Side-chain changes in a minibinder for ribosomal RNA small subunit methyltransferase G

The target was ribosomal RNA small subunit methyltransferase G from Pseudomonadota, an enzyme that methylates 16S ribosomal RNA. The site spanned several helices and the neighboring loops and strands.

Target sequence: MNKEDLKGHLEKRLKALGLSTTHTQQEALLDFVALLHRWNQAFNLTAVREPDLMIDRHIIDSLSIAPYLAGDDFLDVGTGAGLPGIPLSIVYPQRQFFLLDSNQKRQIFVSQAAKSLLLNNVQCICQTVQTYQAERKFSTILTRAFAPLAEMVQLCAHLLASDGRFFAMMGKTSSELLMLPPGFQVENLIKLKVPGERAERHLAIIKFE

The 74-residue binder met it with two helices and a long connecting loop.

Starting binder: SLKALLKFILEPIFIALLKKLVKADGDDDDDYDDDYDGDYASSSAFSGNSDVGSPYAGVYKALRKLYQAALDAV

Predicted complex (target, then binder):
């Protein structure tokens, strides 16, 4: 697909999400896809190889949770190639995003993407979640494809503010995947409608009681 | 623009240098599976792929800073 076709594809998908974006934000999302596609050829940052599939499976997937987000400070644990953190940071320039991943190669890519896209609301953290000693607690902790949720909560709870919530992006769910340590509960389990995606997608919103 | 052309030239050079560093640090078969359809990407932050004690951690930081400085000069 050429650049004009990718732009039309992205615009159609954003409209289907009901997400209002500026032309500048749409160009930044396309520039991110182009950057990911180029770097992925050298470093295998994602199994999704084609730019049009990156739009559907990465960009639109990441932005599908936007209607449910609250607060201004977000920790993206295991951000990988910057997902969902980079797409969300593009569309929410007034919110702060901390992108945590322990892999040096992935963090170099994410840091470069943030710099290249002129995102001044992104901080990249190259540590394991277990060793990350943040100067602060986070009101919202994002994870993507990180299960079982009990393990995610056990690893990340020390970073959660007292009134905070986990926003866990999941595919299929089960009672075993949704089990939580004592004191935590699923506040909301949302079946997401993700344009261009036939597989099940869910958002589990988790709080400490 | 001239800035865009220079950045286009610098990116492949940086990628090549980074590839050499990743190879020297050890084989990076890091196909991070960020797709939901297979295994969830649970605790891979725990797998020990984090190189907190790596002799290369400082080199990665230095390379990143040099690249950012080069981009800023353009």
């Amino acid at each position: 697909m050429n650049k004009e076709d990718l732009k039309g594809h992205l615009e159609k998908r954003l409209k289907a999400l009901g997400l209002s974006t500026t032309h500048t934000q749409q160009e930044a999302l396309l520039d991110f896809v182009a950057l990911l596609h180029r770097w992925n050829q050298a470093f295998n940052l994602t199994a999704v190889r084609e730019p049009d599939l990156m739009i559907d499976r990465h960009i639109i997937d990441s932005l599908s949770i936007a209607p449910y987000l609250a607060g201004d400070d977000f920790l993206d644990v295991g951000t990988g190639a910057g997902l969902p953190g980079i797409p969300l940071s593009i569309v929410y320039p007034q919110r702060q995003f901390f992108l945590l991943d322990s892999n040096q190669k992935r963090q170099i890519f994410v840091s470069q993407a943030a710099k290249s896209l002129l995102l001044n609301n992104v901080q990249c953290i190259c540590q394991t979640v277990q060793t990350y000693q943040a100067e602060r607690k986070f009101s919202t902790i994002l994870t993507r494809a990180f299960a079982p949720l009990a393990e995610m909560v056990q690893l990340c709870a020390h970073l959660l503010a007292s009134d905070g919530r986990f926003f866990a992006m999941m595919g299929k769910t089960s009672s075993e995947l949704l089990m939580l340590p004592p004191g935590f509960q699923v506040e909301n389990l949302i079946k997401l409608k993700v344009p261009g995606e036939r597989a099940e997608r869910h958002l589990a919103i988790i709080k400490f009681e | 623009s001239l800035k865009a052309l220079l950045k286009f030239i610098l990116e492949p050079i940086f990628i090549a240098l980074l590839k050499k560093l990743v190879k020297a640090d050890g084989d990076d078969d890091d196909d991070y599976d960020d797709d939901y359809d297979g295994d969830y990407a649970s605790s891979s932050a725990f797998s020990g792929n984090s190189d907190v004690g790596s002799p290369y951690a400082g080199v990665y930081k230095a390379l990143r800073k040099l690249y950012q400085a080069a981009l800023d000069a353009v």

All structures and outcomes here were computed rather than measured. Each step changed the baseline, meaning the best design so far, and was compared with it.

The first step was D31Y, at a loop aspartate that grazed target N44. The variant ranked level with the baseline and was set aside. Tyrosine lay against N44 and hydrogen-bonded to it, so an added contact need not improve a design.

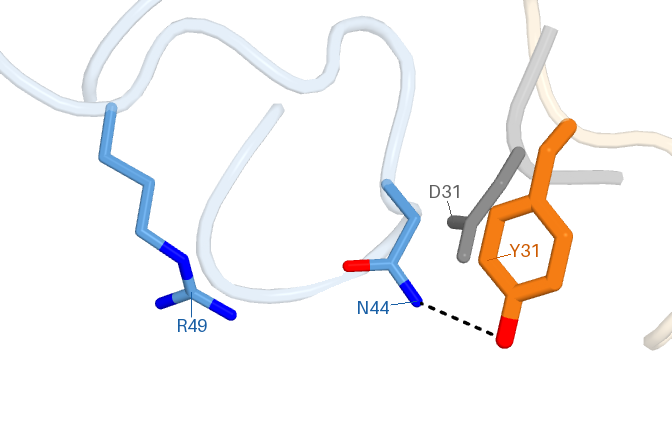
D31Y beside target N44 and R49, with the old side chain gray, the new one orange and target residues blue. Only one of the repeated predictions is pictured each time, with dashes for its possible hydrogen bonds; the discussion ignores those that don't recur across predictions.

Next came L18Y with D37I. In the first helix, L18 rested on target W39, F43 and I108, while loop residue D37 formed a salt bridge with target R201. Predicted affinity was about the same, and neither change was kept. Y18 retained the leucine's partners and I37 met target A47, but the pose shifted and binder F14 lost target W39 and I108. Gains and losses may have cancelled.

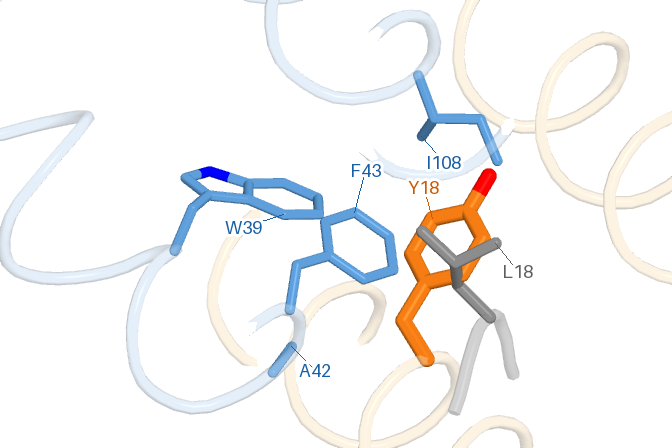
L18Y with target W39, A42, F43 and I108.

D34P replaced a loop aspartate that hydrogen-bonded to target T46 and made a backbone hydrogen bond with target R144. The ranking hardly moved, so the baseline stayed. Proline had no lasting contact, suggesting those bonds were dispensable.

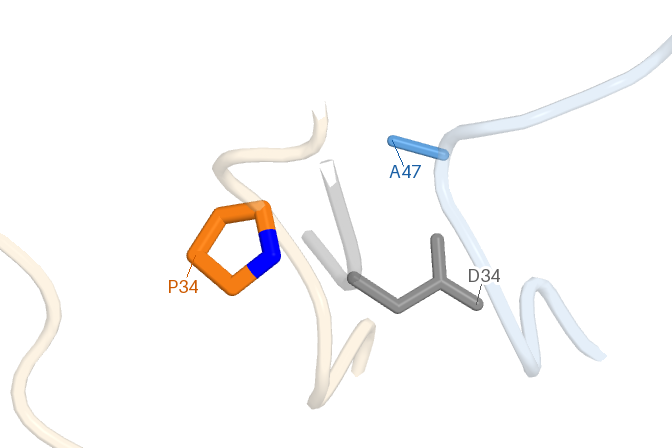
D34P near target A47, with the old binder overlaid on the new pose.

R64E reversed a charge in the second helix, where arginine leaned on target I108. The modelled interaction got far stronger, and this became the baseline. Glutamate kept the I108 contact, hydrogen-bonded to target S111 and Q112, and formed a salt bridge with target K115, which binder D72 gave up. An acid probably suits this spot because it accepts hydrogen bonds and attracts a lysine that arginine would repel.

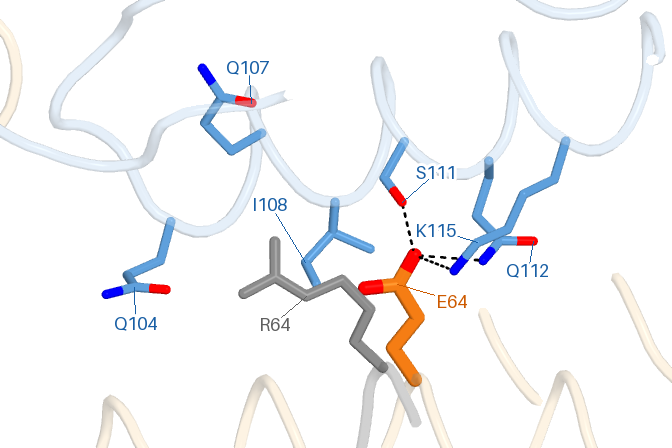
R64E with target I108, S111, Q112 and K115.

Y32F removed the hydroxyl from a loop tyrosine that now only brushed target N44 and L45. It scored on a par with the baseline and was dropped. Phenylalanine settled against target G80 and L83 without evident benefit.

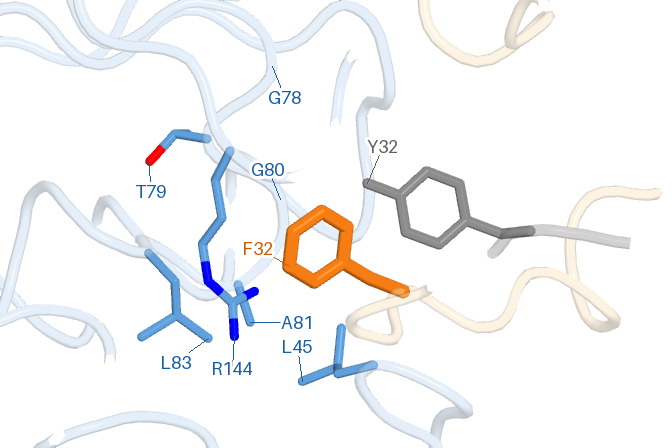
Y32F near target L45, G80 and L83, with the binders overlaid.

D35W altered a loop position that had no stable partner. The modelled interface was no better or worse, and aspartate stayed. Tryptophan found no partner either, so its large ring presumably added little packing.

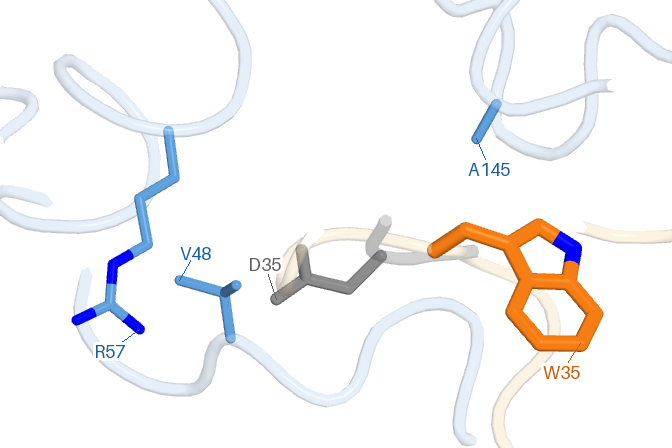
D35W with target V48, R57 and A145.

The next step paired D31Y with Q68N. D31 had no consistent contact in this baseline, while Q68, in the second helix, hydrogen-bonded to target Q112 and lay against target K115. The pair ranked higher, and both changes were carried forward. Y31 skimmed target residues N44 to A47, and the shorter amide of N68 kept glutamine's contacts. The K115 salt bridge returned from binder E64 to D72. These contacts do not clearly explain the gain. D31Y alone had been neutral, but on a different baseline, so neither change can take sole credit.

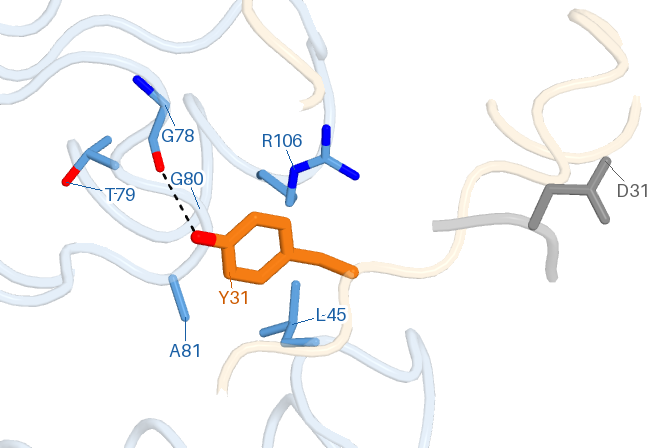
D31Y near target L45, G80 and R106, with the binders overlaid.

D51N turned a loop aspartate lacking any regular contact into its neutral amide. Predicted affinity was higher, and the variant became the baseline. N51 formed a backbone-to-backbone hydrogen bond with target S102, rested on target Q104 and hydrogen-bonded to its backbone. Binder V52 also gained packing against target S102 and C126. Removing the charge may have let this stretch lie closer, since an amide is easier to withdraw from water than a carboxylate.

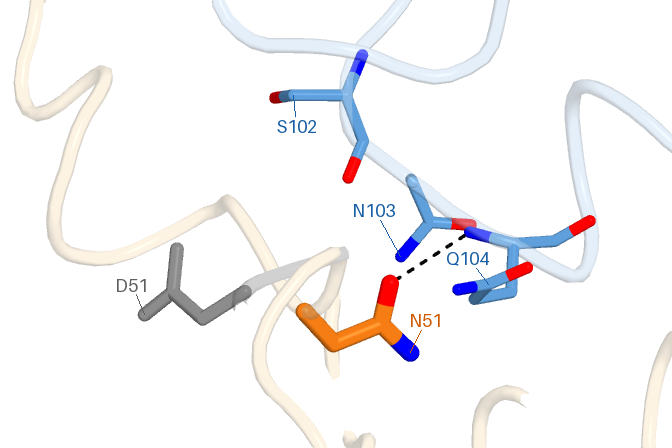
D51N with target S102, N103 and Q104, with the binders overlaid.

Y31D restored aspartate where the tyrosine now touched target G80 and shared a backbone hydrogen bond with target N44. The reversion ranked about equally, and Y31 remained. Aspartate merely grazed N44. That tyrosine was dispensable here hints that Q68N mattered more in the earlier pair.

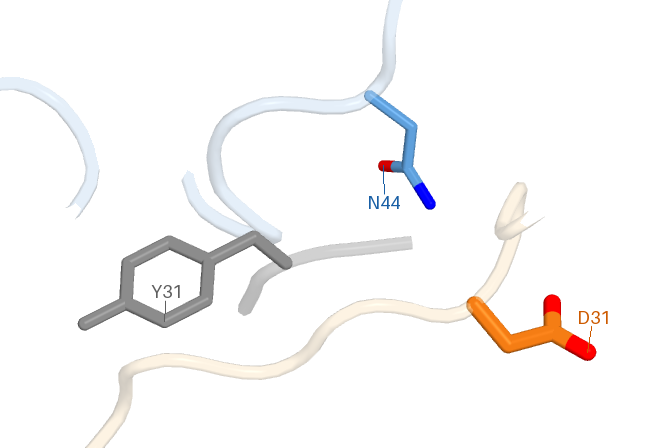
Y31D beside target N44, with the binders overlaid.

Y31E and D34Y were then combined, replacing that same tyrosine and an aspartate now salt-bridged to target R57. The modelled interaction held steady, and neither was adopted. E31 only brushed target N44 and Y34 lay on target A145, again suggesting tolerant positions.

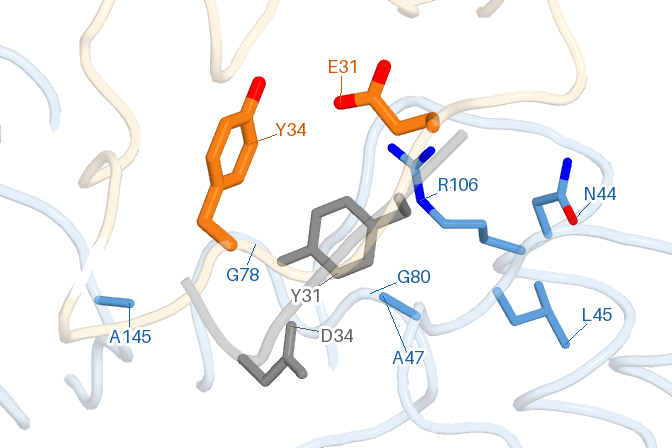
Y31E and D34Y with target N44, G80 and A145.

D29H and F46H followed, both in the loop. D29 had salt bridges to target K105 and R106, and F46 touched target L155. With no real difference in rank, the baseline stood. H29 made no persistent contact, while H46 met target F146. The lost bridges may have been worth little, as is common when charges are exposed to water.

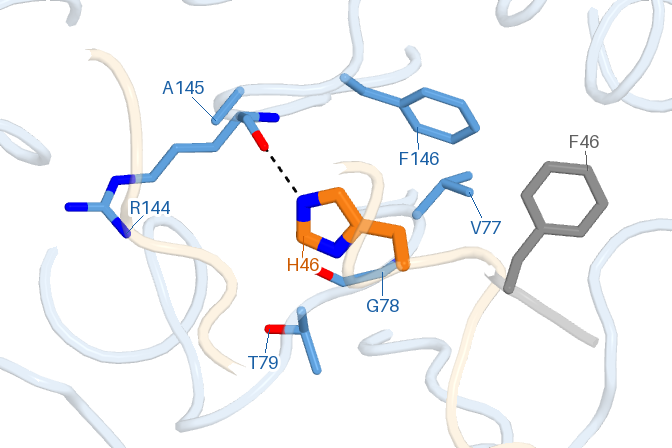
F46H near target R144, A145 and F146, with the binders overlaid.

K19L came with Y40A. K19, in the first helix, rested on target F43, and loop residue Y40 on target A145 and A147. Predicted affinity was essentially unchanged, and both changes were left behind. Leucine kept the F43 contact, plausibly standing in for lysine's hydrocarbon stem, while alanine lost the ring's contacts.

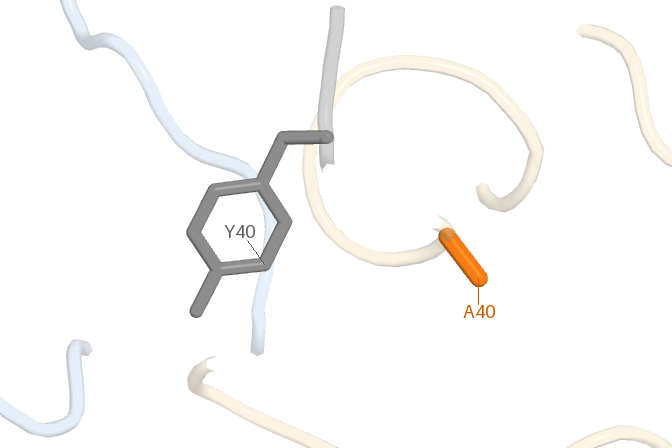
Y40A with the binders overlaid and no target residue close enough to draw.

S50D placed an acid at a loop serine that lightly touched target S102 and T128. It scored alongside the baseline and was not retained. Aspartate fitted against S102, so a charge seemed tolerable right beside binder position 51, where removing one had helped.

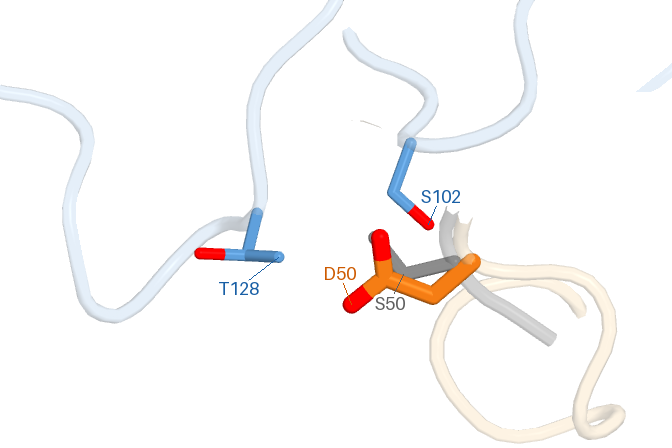
S50D with target S102 and T128.

Y36Q replaced a loop tyrosine that hydrogen-bonded to target D61 and R144 and nestled among target A145, M169, M170, G171 and R201. The ranking stayed about the same, and the baseline was kept. Glutamine held none of these contacts, but binder Y40 picked up D61, which may have compensated.

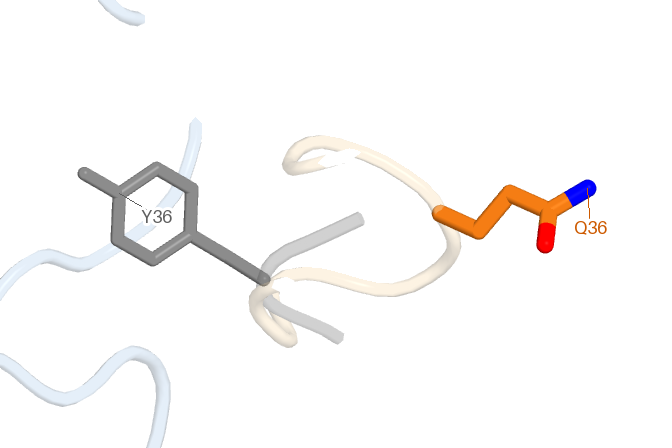
Y36Q with the binders overlaid and no target residue near enough to show.

D35K reversed the charge of a loop residue that skimmed target A145. The modelled interface neither improved nor deteriorated, so D35 remained. Lysine was equally peripheral, consistent with the earlier tryptophan result.

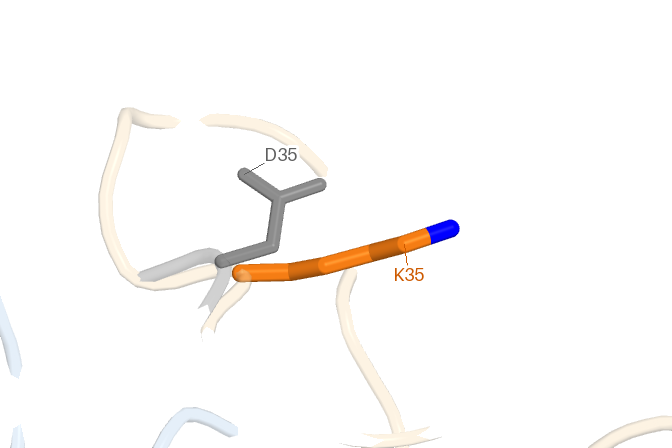
D35K, with no target residue within drawing distance.

I15H changed a first-helix isoleucine lying against target W39 and F43. It ranked much like the baseline and was not carried forward. Histidine kept both partners, hydrogen-bonded to W39 and reached target A42. Losses elsewhere, including the salt bridge from binder D27 to target K105, may have offset this.

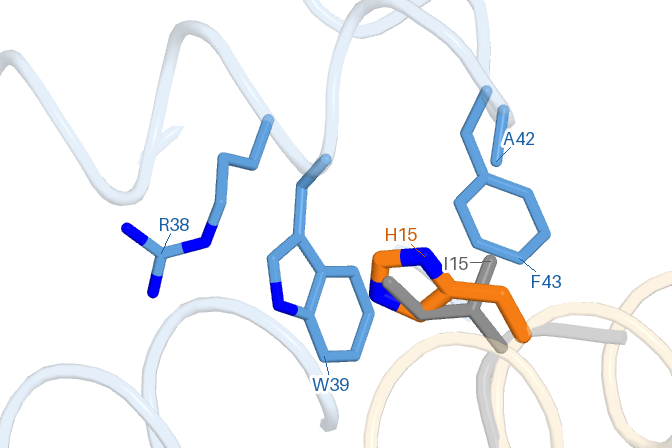
I15H with target R38, W39, A42 and F43.

The best design carried D31Y, D51N, R64E and Q68N. It ranked far higher than the start, and its interface was predicted with confidence.

Final binder: SLKALLKFILEPIFIALLKKLVKADGDDDDYYDDDYDGDYASSSAFSGNSNVGSPYAGVYKALEKLYNAALDAV

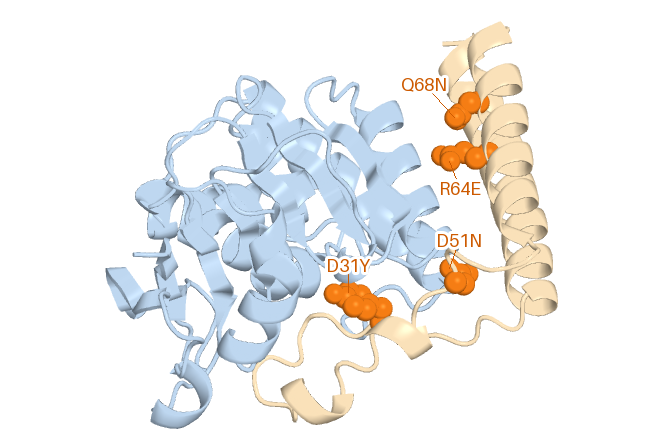
The final complex, with the target pale blue, the binder pale orange and side chains that differ from the start as orange spheres.

The predictions most clearly favored glutamate at binder position 64, facing target S111, Q112 and K115, and neutral asparagine at 51, against the target backbone from S102 to Q104. Asparagine at 68 probably helped, although it was never tested alone. They disfavored arginine at 64 and aspartate at 51 by comparison.

In the best model, binder F14, I15 and L18 covered the hydrophobic patch formed by target W39, F43 and I108. Other sizeable side chains were tolerated at 15, 18 and 19, and small ones went untested. Binder loop positions tried from 29 to 40 were largely indifferent, even the well-connected Y36. The predictions therefore favored preserving the helical packing and matching charge and hydrogen bonding at 64 and 51 over adding bulk or extra contacts along the acidic part of the loop.